Client: My nanobody covers a largely helical face of a response regulator from Pedobacter, where hydrophobic side chains lie among acidic ones.

The target is: MNKRILTIEDDPDILAILEIVFQEEGFEFISNSKGMTADEITLVHPDLVLLDVRIFGFEKTGAQICKELKQNAETRNLPIILLSAEQNLAQLAEACGADHYINKPFDIDDVVKVVNQFAS

The starting nanobody is: QVQLQESGGGLVQPGGSLRLSCAASGSDEILDVMGWYRQDPGKGRELVALITDRLPPFYAGSVKGRFTISRDNAKNTVYLEMSSLKPEDTAVYYCNAYRRLRSGVLEQFWGQGTQVTVSS

In silico complex, binder last:
């Protein structure tokens, strides 16, 4: 029974690296490069969401999506990890209720450690 | 059909250095991800390093600071510079590559492997 990691990220190189590494770690990898609403995320039934704050062309930021998920009883306990280059990422994570955050550029080992910690 | 050919393996003493090469043929395009895996006798295969077009390389924690991955797109070749080698680095090293299909799936290719032995 593999834990399902949903990654919402528009950089194709980041998506490729994360797909390869998470599959090596035994995770089910699902990705979206265009953005997803909170309702769409709920229908995926992920065990953890990696979520970029800025998603080109999408109507909401990852912080707004995270806040919506944390306000819904069905998804309030869903681990959400922000992955972003935003200058105030720690403050954004606190404000939206994210479980953790990782600054870009990142060490992929750190991403794996955080995902293992929260998706286990 | 993409084919990967490794070279550069061999026997080296602890603290020594080796340079592995992997030439890709059978593709007119740059492969989206290239990298190296290794397999220890009696253990599973381990991801060592990955390289893409635009991101910093990924390294496993056990080799970080000692190994350097690079690629030469003109030669369609990826390299692994290994320094400060330890007996624990003894393994068959496999070149690996990925090409993203139009469907979004990462198609994976493997080389045949090259033996690295670190022993006094």
């Amino acid at each position: 029974m593999n834990k399902r990691i949903l990654t919402i990220e528009d950089d194709p190189d980041i998506l490729a690296i994360l797909e390869i590494v998470f599959q090596e770690e035994g995770f089910e990898f699902i990705s979206n490069s265009k953005g997803m609403t909170a309702d769409e995320i709920t229908l995926v039934h992920p065990d953890l969401v990696l979520l970029d704050v800025r998603i080109f062309g999408f109507e909401k930021t990852g912080a707004q999506i995270c806040k919506e998920l944390k306000q819904n009883a069905e998804t309030r306990n869903l681990p959400i990890i922000l992955l972003s280059a935003e200058q105030n990422l720690a403050q954004l994570a606190e404000a939206c209720g994210a479980d953790h955050y990782i600054n870009k550029p990142f060490d992929i080992d750190d991403v794996v450690k955080v995902v293992n910690q929260f998706a286990s | 059909q993409v084919q990967l050919q490794e070279s550069g393996g061999g026997l080296v003493q602890p603290g020594g250095s080796l340079r592995l090469s992997c030439a890709a043929s059978g593709s007119d395009e740059i492969l989206d991800v290239m990298g190296w895996y290794r397999q220890d006798p009696g253990k599973g295969r381990e991801l060592v390093a990955l390289i893409t077009d635009r991101l910093p390389p990924f390294y496993a924690g056990s080799v970080k600071g000692r190994f350097t991955i690079s690629r030469d797109n003109a030669k369609n070749t990826v390299y692994l510079e290994m320094s400060s080698l330890k007996p624990e680095d003894t393994a068959v090293y496999y070149c690996n590559a990925y090409r993203r299909l139009r469907s979004g799936v990462l198609e994976q290719f493997w080389g045949q492997g090259t033996q690295v032995t670190v022993s006094s």

Consultant: The structures and outcomes here are all computed, with binding judged from modelled interfaces and never measured. Numbering runs sequentially along each chain, not by an antibody scheme. The nanobody's CDR2 lies over target D11, D13, I14, I17, I20, V21 and I108, while CDR3 meets A16, E19 and I20. Each step makes replacements in the nanobody and is compared with the reference, the best design so far.

Client: What does Y98->V do in CDR3?

Consultant: It ranks better and becomes the reference. Valine touches target I20 just as tyrosine does, but the surroundings adjust. Binder D32 gains contact with target P12 and D13, and binder V33 with A16. Binder Y37 loses its hydrogen bond to target E24, and R54 its backbone hydrogen bond to D13. The smaller side chain may let CDR1 settle closer.

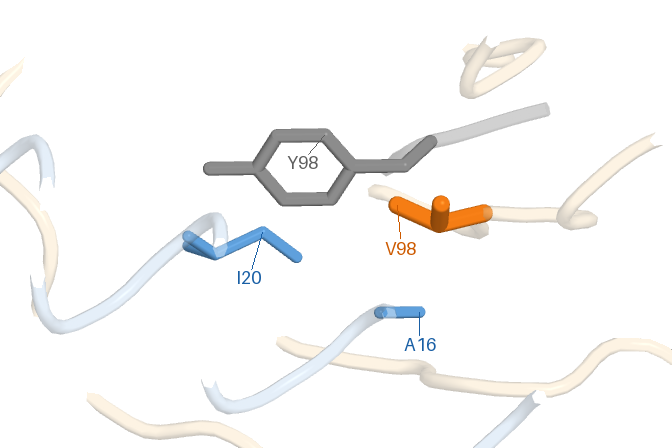
Y98->V beside target A16 and I20, with the old side chain gray, the new one orange and target residues blue, as in every close-up. Only one of the repeated predictions is pictured each time, with dashes for its possible hydrogen bonds; the text goes by what most predictions agree on, which may be fewer bonds.

Client: And L50->I with T52->R, in CDR2?

Consultant: That pair ranks far worse. In the reference, L50 rests on target I17 and I20, and T52 on D13 and I17. The variant has no reliable pose to compare. Arginine may be too long here, but the two effects cannot be separated.

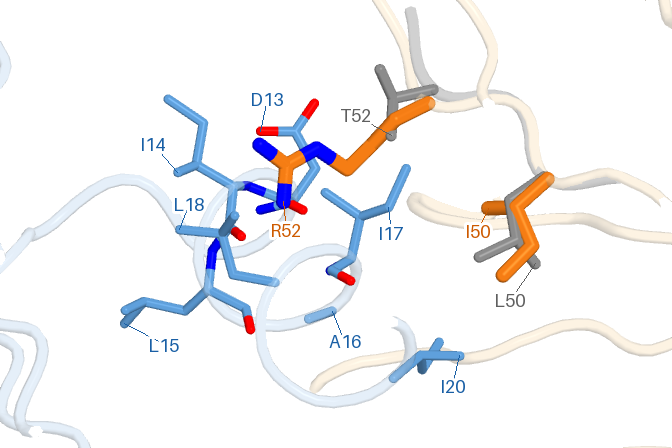
L50->I and T52->R, overlaid on the reference pose, near target D13, I17 and I20.

Client: How does V98->W fare?

Consultant: It is predicted to bind worse, so valine stays. Tryptophan still touches target I20, but the pose shifts and CDR1 loses the contacts gained with valine. The hydrogen bonds of binder Y37 and R54 return without making up for it. Both aromatic residues trail valine, which suggests that room is limited.

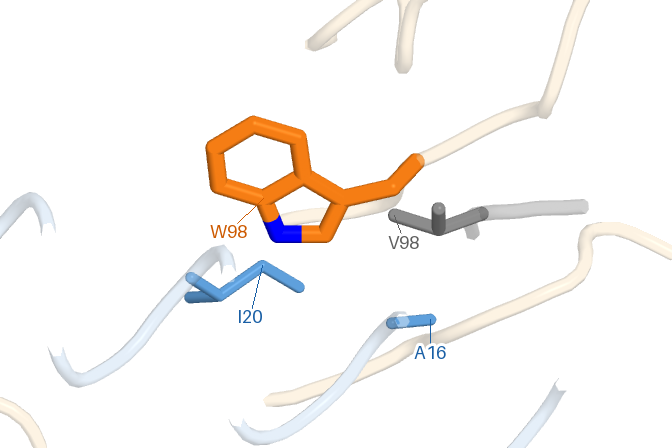
V98->W beside target A16 and I20.

Client: What about G104->Q and L106->Y, in CDR3?

Consultant: Together they rank far worse. In the reference, G104 only grazes target E19, and L106 lies against A16 and E19. Both replacements add bulk, but the variant's placement is too uncertain to show what goes amiss.

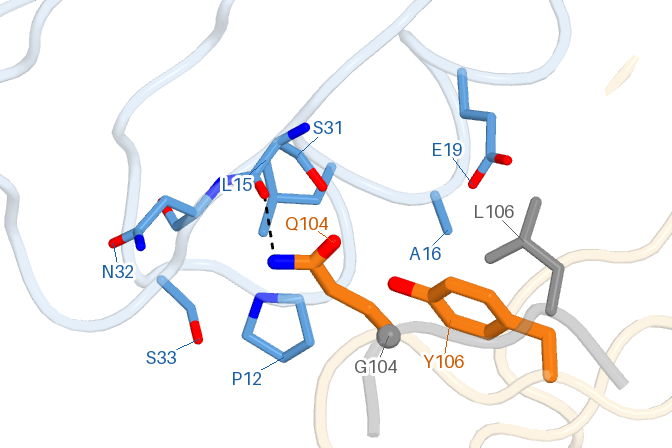
G104->Q and L106->Y near target P12, L15, A16 and E19.

Client: Next is D28->T in CDR1, with L55->V in CDR2.

Consultant: This design is predicted to bind better, and both replacements carry forward. Position 28 has no consistent target contact before or after. V55 keeps leucine's contacts with target F106 and I108 and adds I17. Binder R54 gains packing on D13 and I14, while T52 leaves D13. A snugger hydrophobic fit is plausible, but so is a benefit from shedding negative charge near an acidic target, and neither replacement is tested alone.

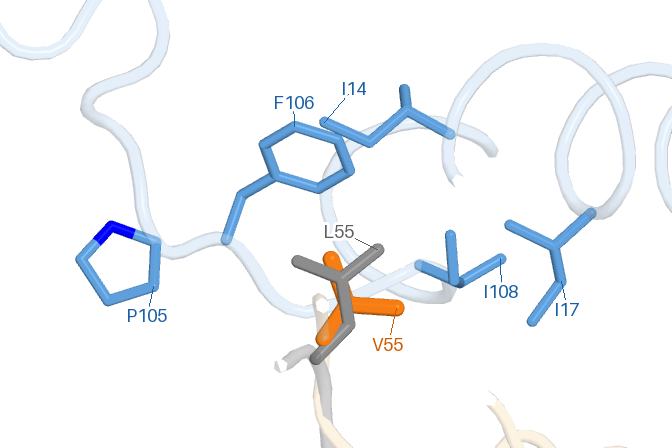
L55->V among target I14, I17, P105, F106 and I108.

Client: What happens with D32->N, in CDR1?

Consultant: It ranks better and gives the new reference. Binder D32 touches target P12 and D13, putting two negative charges close together. Asparagine is about the same size but neutral, and can donate a hydrogen bond. It gives up P12 and forms such a bond to D13, apparently turning a repulsion into an attraction.

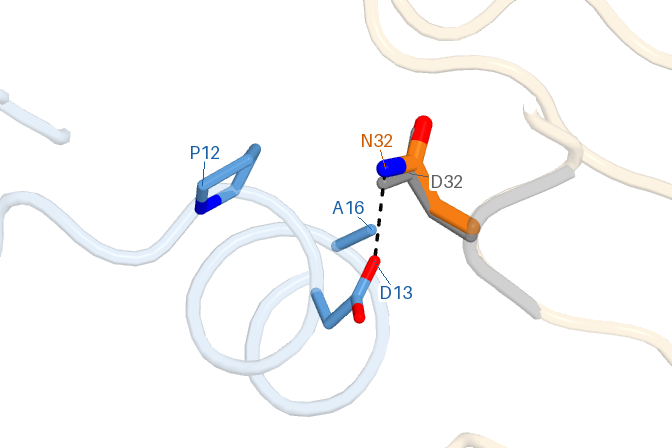
Binder D32->N next to target P12, D13 and A16.

Client: And F58->G, in CDR2?

Consultant: The variant is predicted to bind far worse. The phenylalanine ring covers target V21 and I108, whereas glycine scarcely reaches I108. Binder V55 also loses I17. The likely cost is a hydrophobic patch left uncovered.

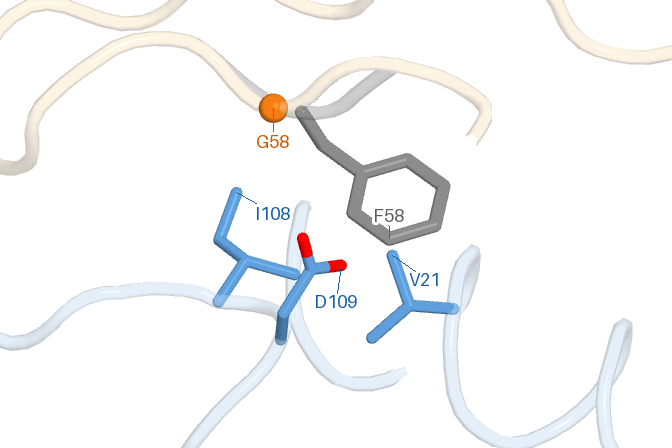
F58->G near target V21, I108 and D109.

Client: How about V33->Y in CDR1, with R54->T in CDR2?

Consultant: They rank far worse. Binder V33 sits on target A16, I17 and I20, and tyrosine loses I17. R54 lies along D11, D13 and I14, forming a salt bridge to D11, while threonine keeps only D13. The pose shifts, parting binder V55 from I17, V98 from I20 and R100 from P12. Either replacement could be responsible.

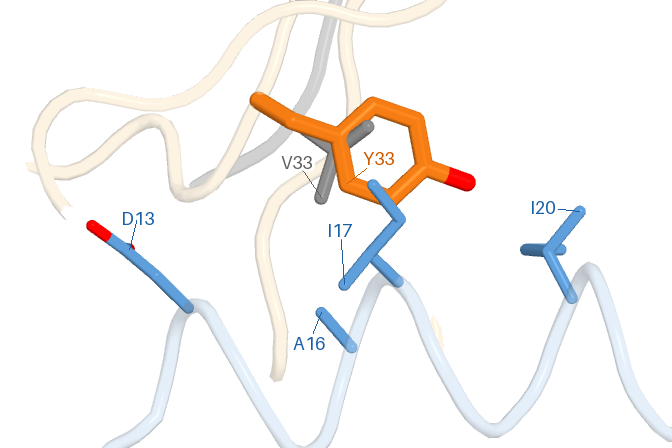
V33->Y beside target D13, A16, I17 and I20.

Client: What comes of D53->T and F58->L, both in CDR2?

Consultant: This pair is predicted to bind far worse. Threonine would remove a negative charge near target D13, and leucine would offer V21 and I108 a smaller hydrophobic group than phenylalanine. No dependable pose emerges, so contacts cannot explain the drop or say whether removing that charge alone would help.

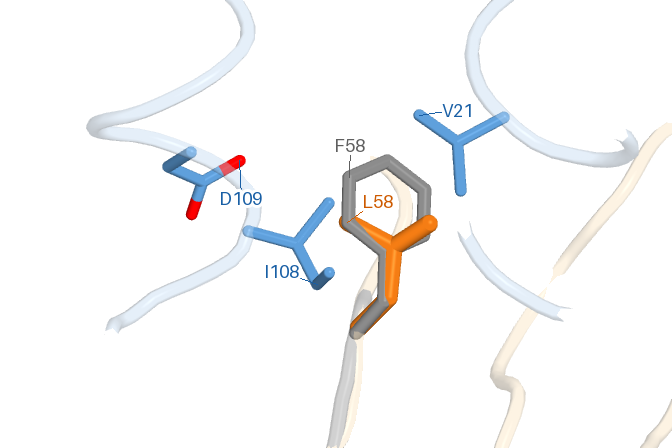
F58->L, overlaid on the reference pose, near target V21, I108 and D109.

Client: And F58->R by itself?

Consultant: It ranks worse. Arginine keeps the contacts with target V21 and I108 and adds salt bridges to E25 and D109. Exposed salt bridges compete with water and often yield little, and a flexible chain probably covers this patch less well than a ring.

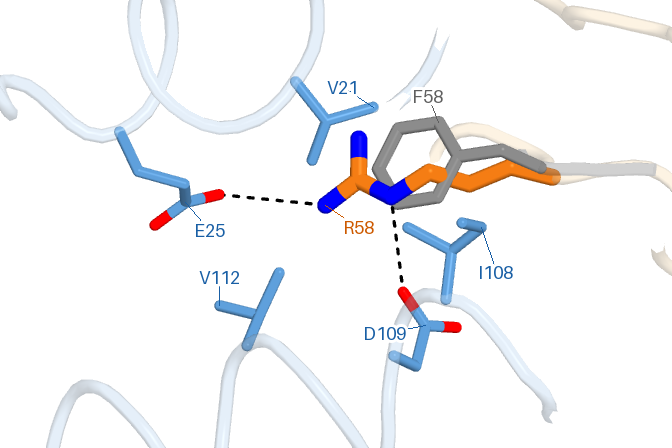
F58->R among target V21, E25, I108, D109 and V112.

Client: What does L50->Y do?

Consultant: It ranks far worse. Tyrosine touches target I17 and I20, as leucine does, but binder V55 loses I17. The larger side chain may hold its neighbours off the helix.

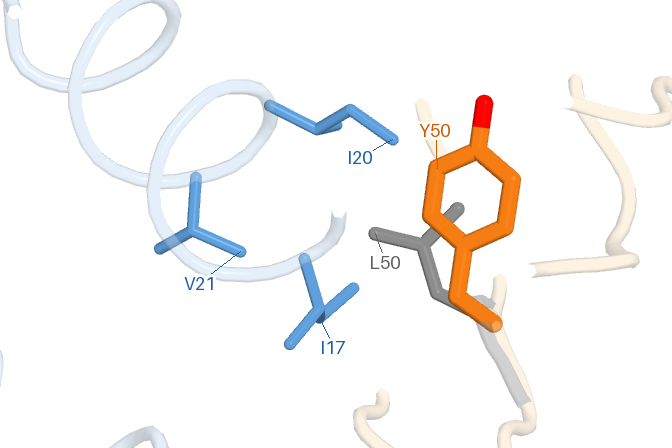
L50->Y against target I17, I20 and V21.

Client: How does R54->Q compare?

Consultant: It is predicted to bind about equally well, so the reference keeps arginine. Glutamine loses the salt bridge to target D11 yet still lies along D11, D13 and I14. That suggests reach and packing matter more here than positive charge.

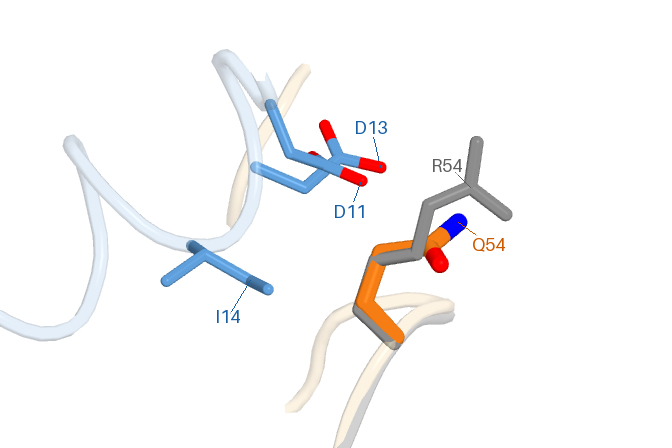
R54->Q alongside target D11, D13 and I14.

Client: And T52->L?

Consultant: That one ranks worse. Leucine keeps threonine's contact with target I17 and adds D13. Binder R54 gains a salt bridge to D13, and P56 reaches target D107. However, binder V33 moves to D13 and loses A16, I17 and I20. The extra bulk seems to push V33 off its hydrophobic seat.

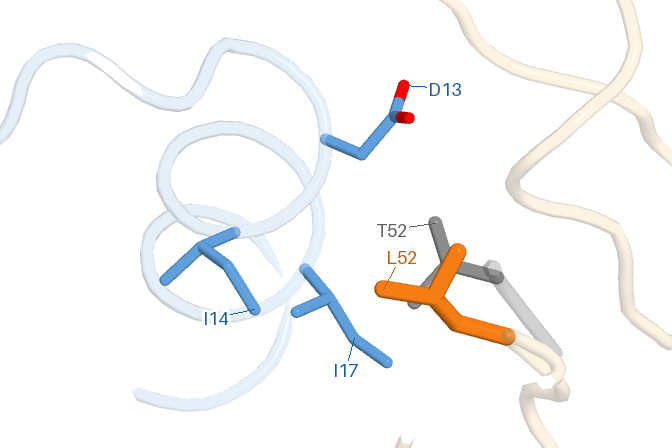
T52->L near target D13, I14 and I17.

Client: What if R54->G accompanies F58->R?

Consultant: The combination ranks far worse. R58 makes the same contacts as it does alone, but G54 abandons target D11, D13 and I14 and just brushes P105. Binder L47 loses E24, and L50 loses I20. Since F58->R alone costs less, removing the side chain at 54 probably adds to the damage.

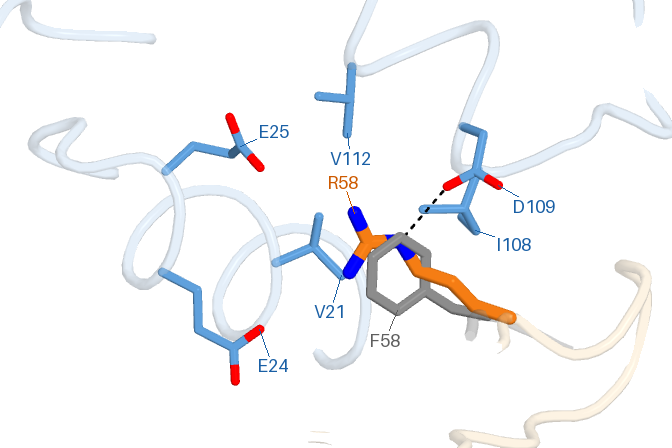
F58->R near target V21, E24, E25, I108 and D109.

Client: How does L106->Y do on its own?

Consultant: It is predicted to bind worse. Leucine lies against target A16 and E19. Tyrosine keeps A16 and hydrogen-bonds to its backbone, but loses E19, apparently a poor trade. It may also contribute to the larger drop with G104->Q, although that step starts from an earlier reference.

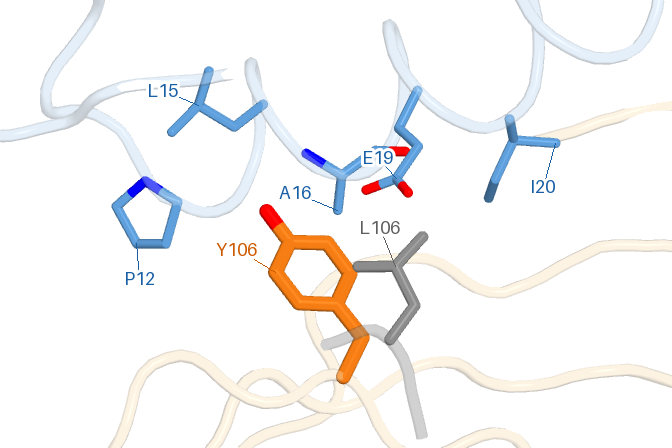
L106->Y near target L15, A16, E19 and I20.

Client: And L50->V?

Consultant: It ranks about level with the reference, which keeps leucine. Valine holds on to target I17 and lets go of I20. Shortening this side chain seems tolerable, perhaps because binder V33 and V98 also touch I20 in the reference.

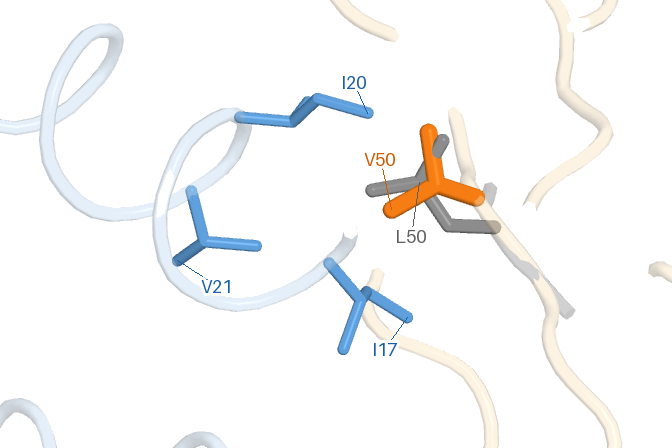
L50->V against target I17, I20 and V21.

Client: What about T52->K with F58->Y?

Consultant: They are predicted to bind far worse. In the reference, T52 touches target I17, and F58 covers V21 and I108. The variant cannot be placed with confidence. Lysine's length would fit the trouble leucine has at 52, but tyrosine's added hydroxyl cannot be cleared of blame.

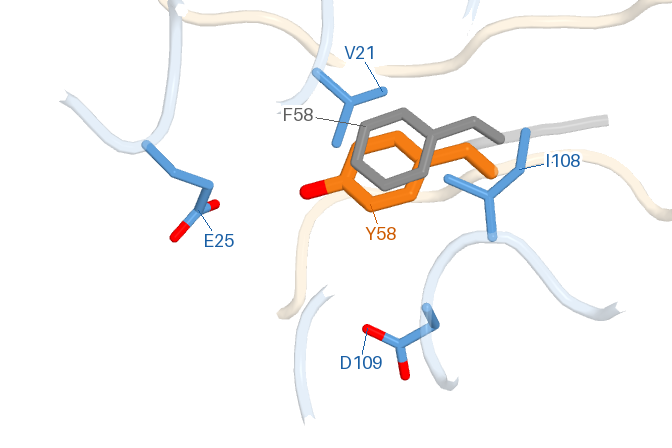
F58->Y near target V21, E25, I108 and D109.

Client: And L50->V with R54->D?

Consultant: This variant ranks far worse. V50 again touches only target I17, and binder L47 picks up I20. At 54, the packing and salt bridge give way to a negative charge near target D11 and D13. Because L50->V alone changes little, aspartate is the likely cause, through repulsion and shorter reach.

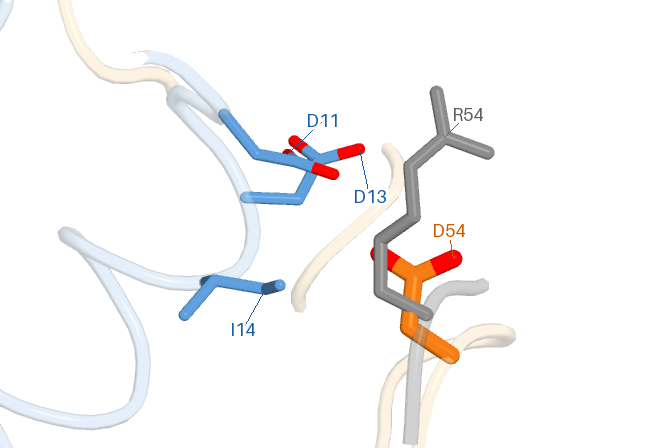
R54->D beside target D11, D13 and I14.

Client: What does L50->F do?

Consultant: It is predicted to bind far worse. Like tyrosine, phenylalanine keeps target I17 and I20 while binder V55 loses I17. The same result without a hydroxyl points to the ring's bulk as the problem.

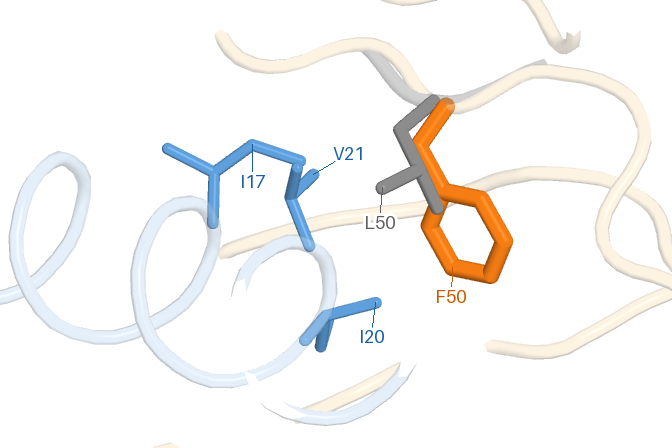
L50->F against target I17, I20 and V21.

Client: Which design comes out best overall?

Consultant: The one carrying D28->T, D32->N, L55->V and Y98->V. It ranks far better than the start and its modelled interface is confident, though whether it really binds is unknown.

Its sequence is: QVQLQESGGGLVQPGGSLRLSCAASGSTEILNVMGWYRQDPGKGRELVALITDRVPPFYAGSVKGRFTISRDNAKNTVYLEMSSLKPEDTAVYYCNAVRRLRSGVLEQFWGQGTQVTVSS

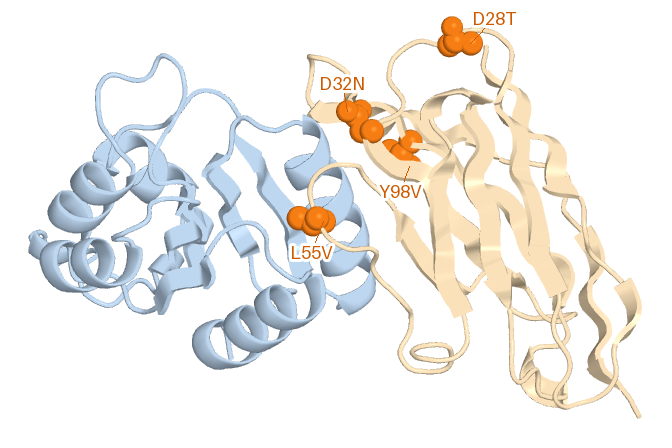
The whole final complex, with the target pale blue, the binder pale orange and side chains that differ from the start shown as orange spheres.

Client: So what does this target want from a binder?

Consultant: The predictions favor compact side chains over the helical patch of target A16, I17 and I20: valine at binder 33, 55 and 98, leucine or valine at 50, and threonine at 52. The evidence for 33 and 55 rests on contacts and paired replacements. Phenylalanine at 58 does best over target V21 and I108, and leucine at 106 outranks tyrosine against A16 and E19.

At the acidic edge formed by target D11 and D13, they favor a neutral hydrogen-bond donor at binder 32 and a long polar side chain, arginine or glutamine, at 54. Binder K64, paired with target D109, and R100, on P12 and L15, also contribute contacts, but neither is varied.

The predictions argue against aromatic rings at 50 and 98, extra bulk at 52, stripping the side chain from 54 or 58, and aspartate at 32 or 54. They also give no reason to trade close hydrophobic packing for an extra salt bridge or hydrogen bond.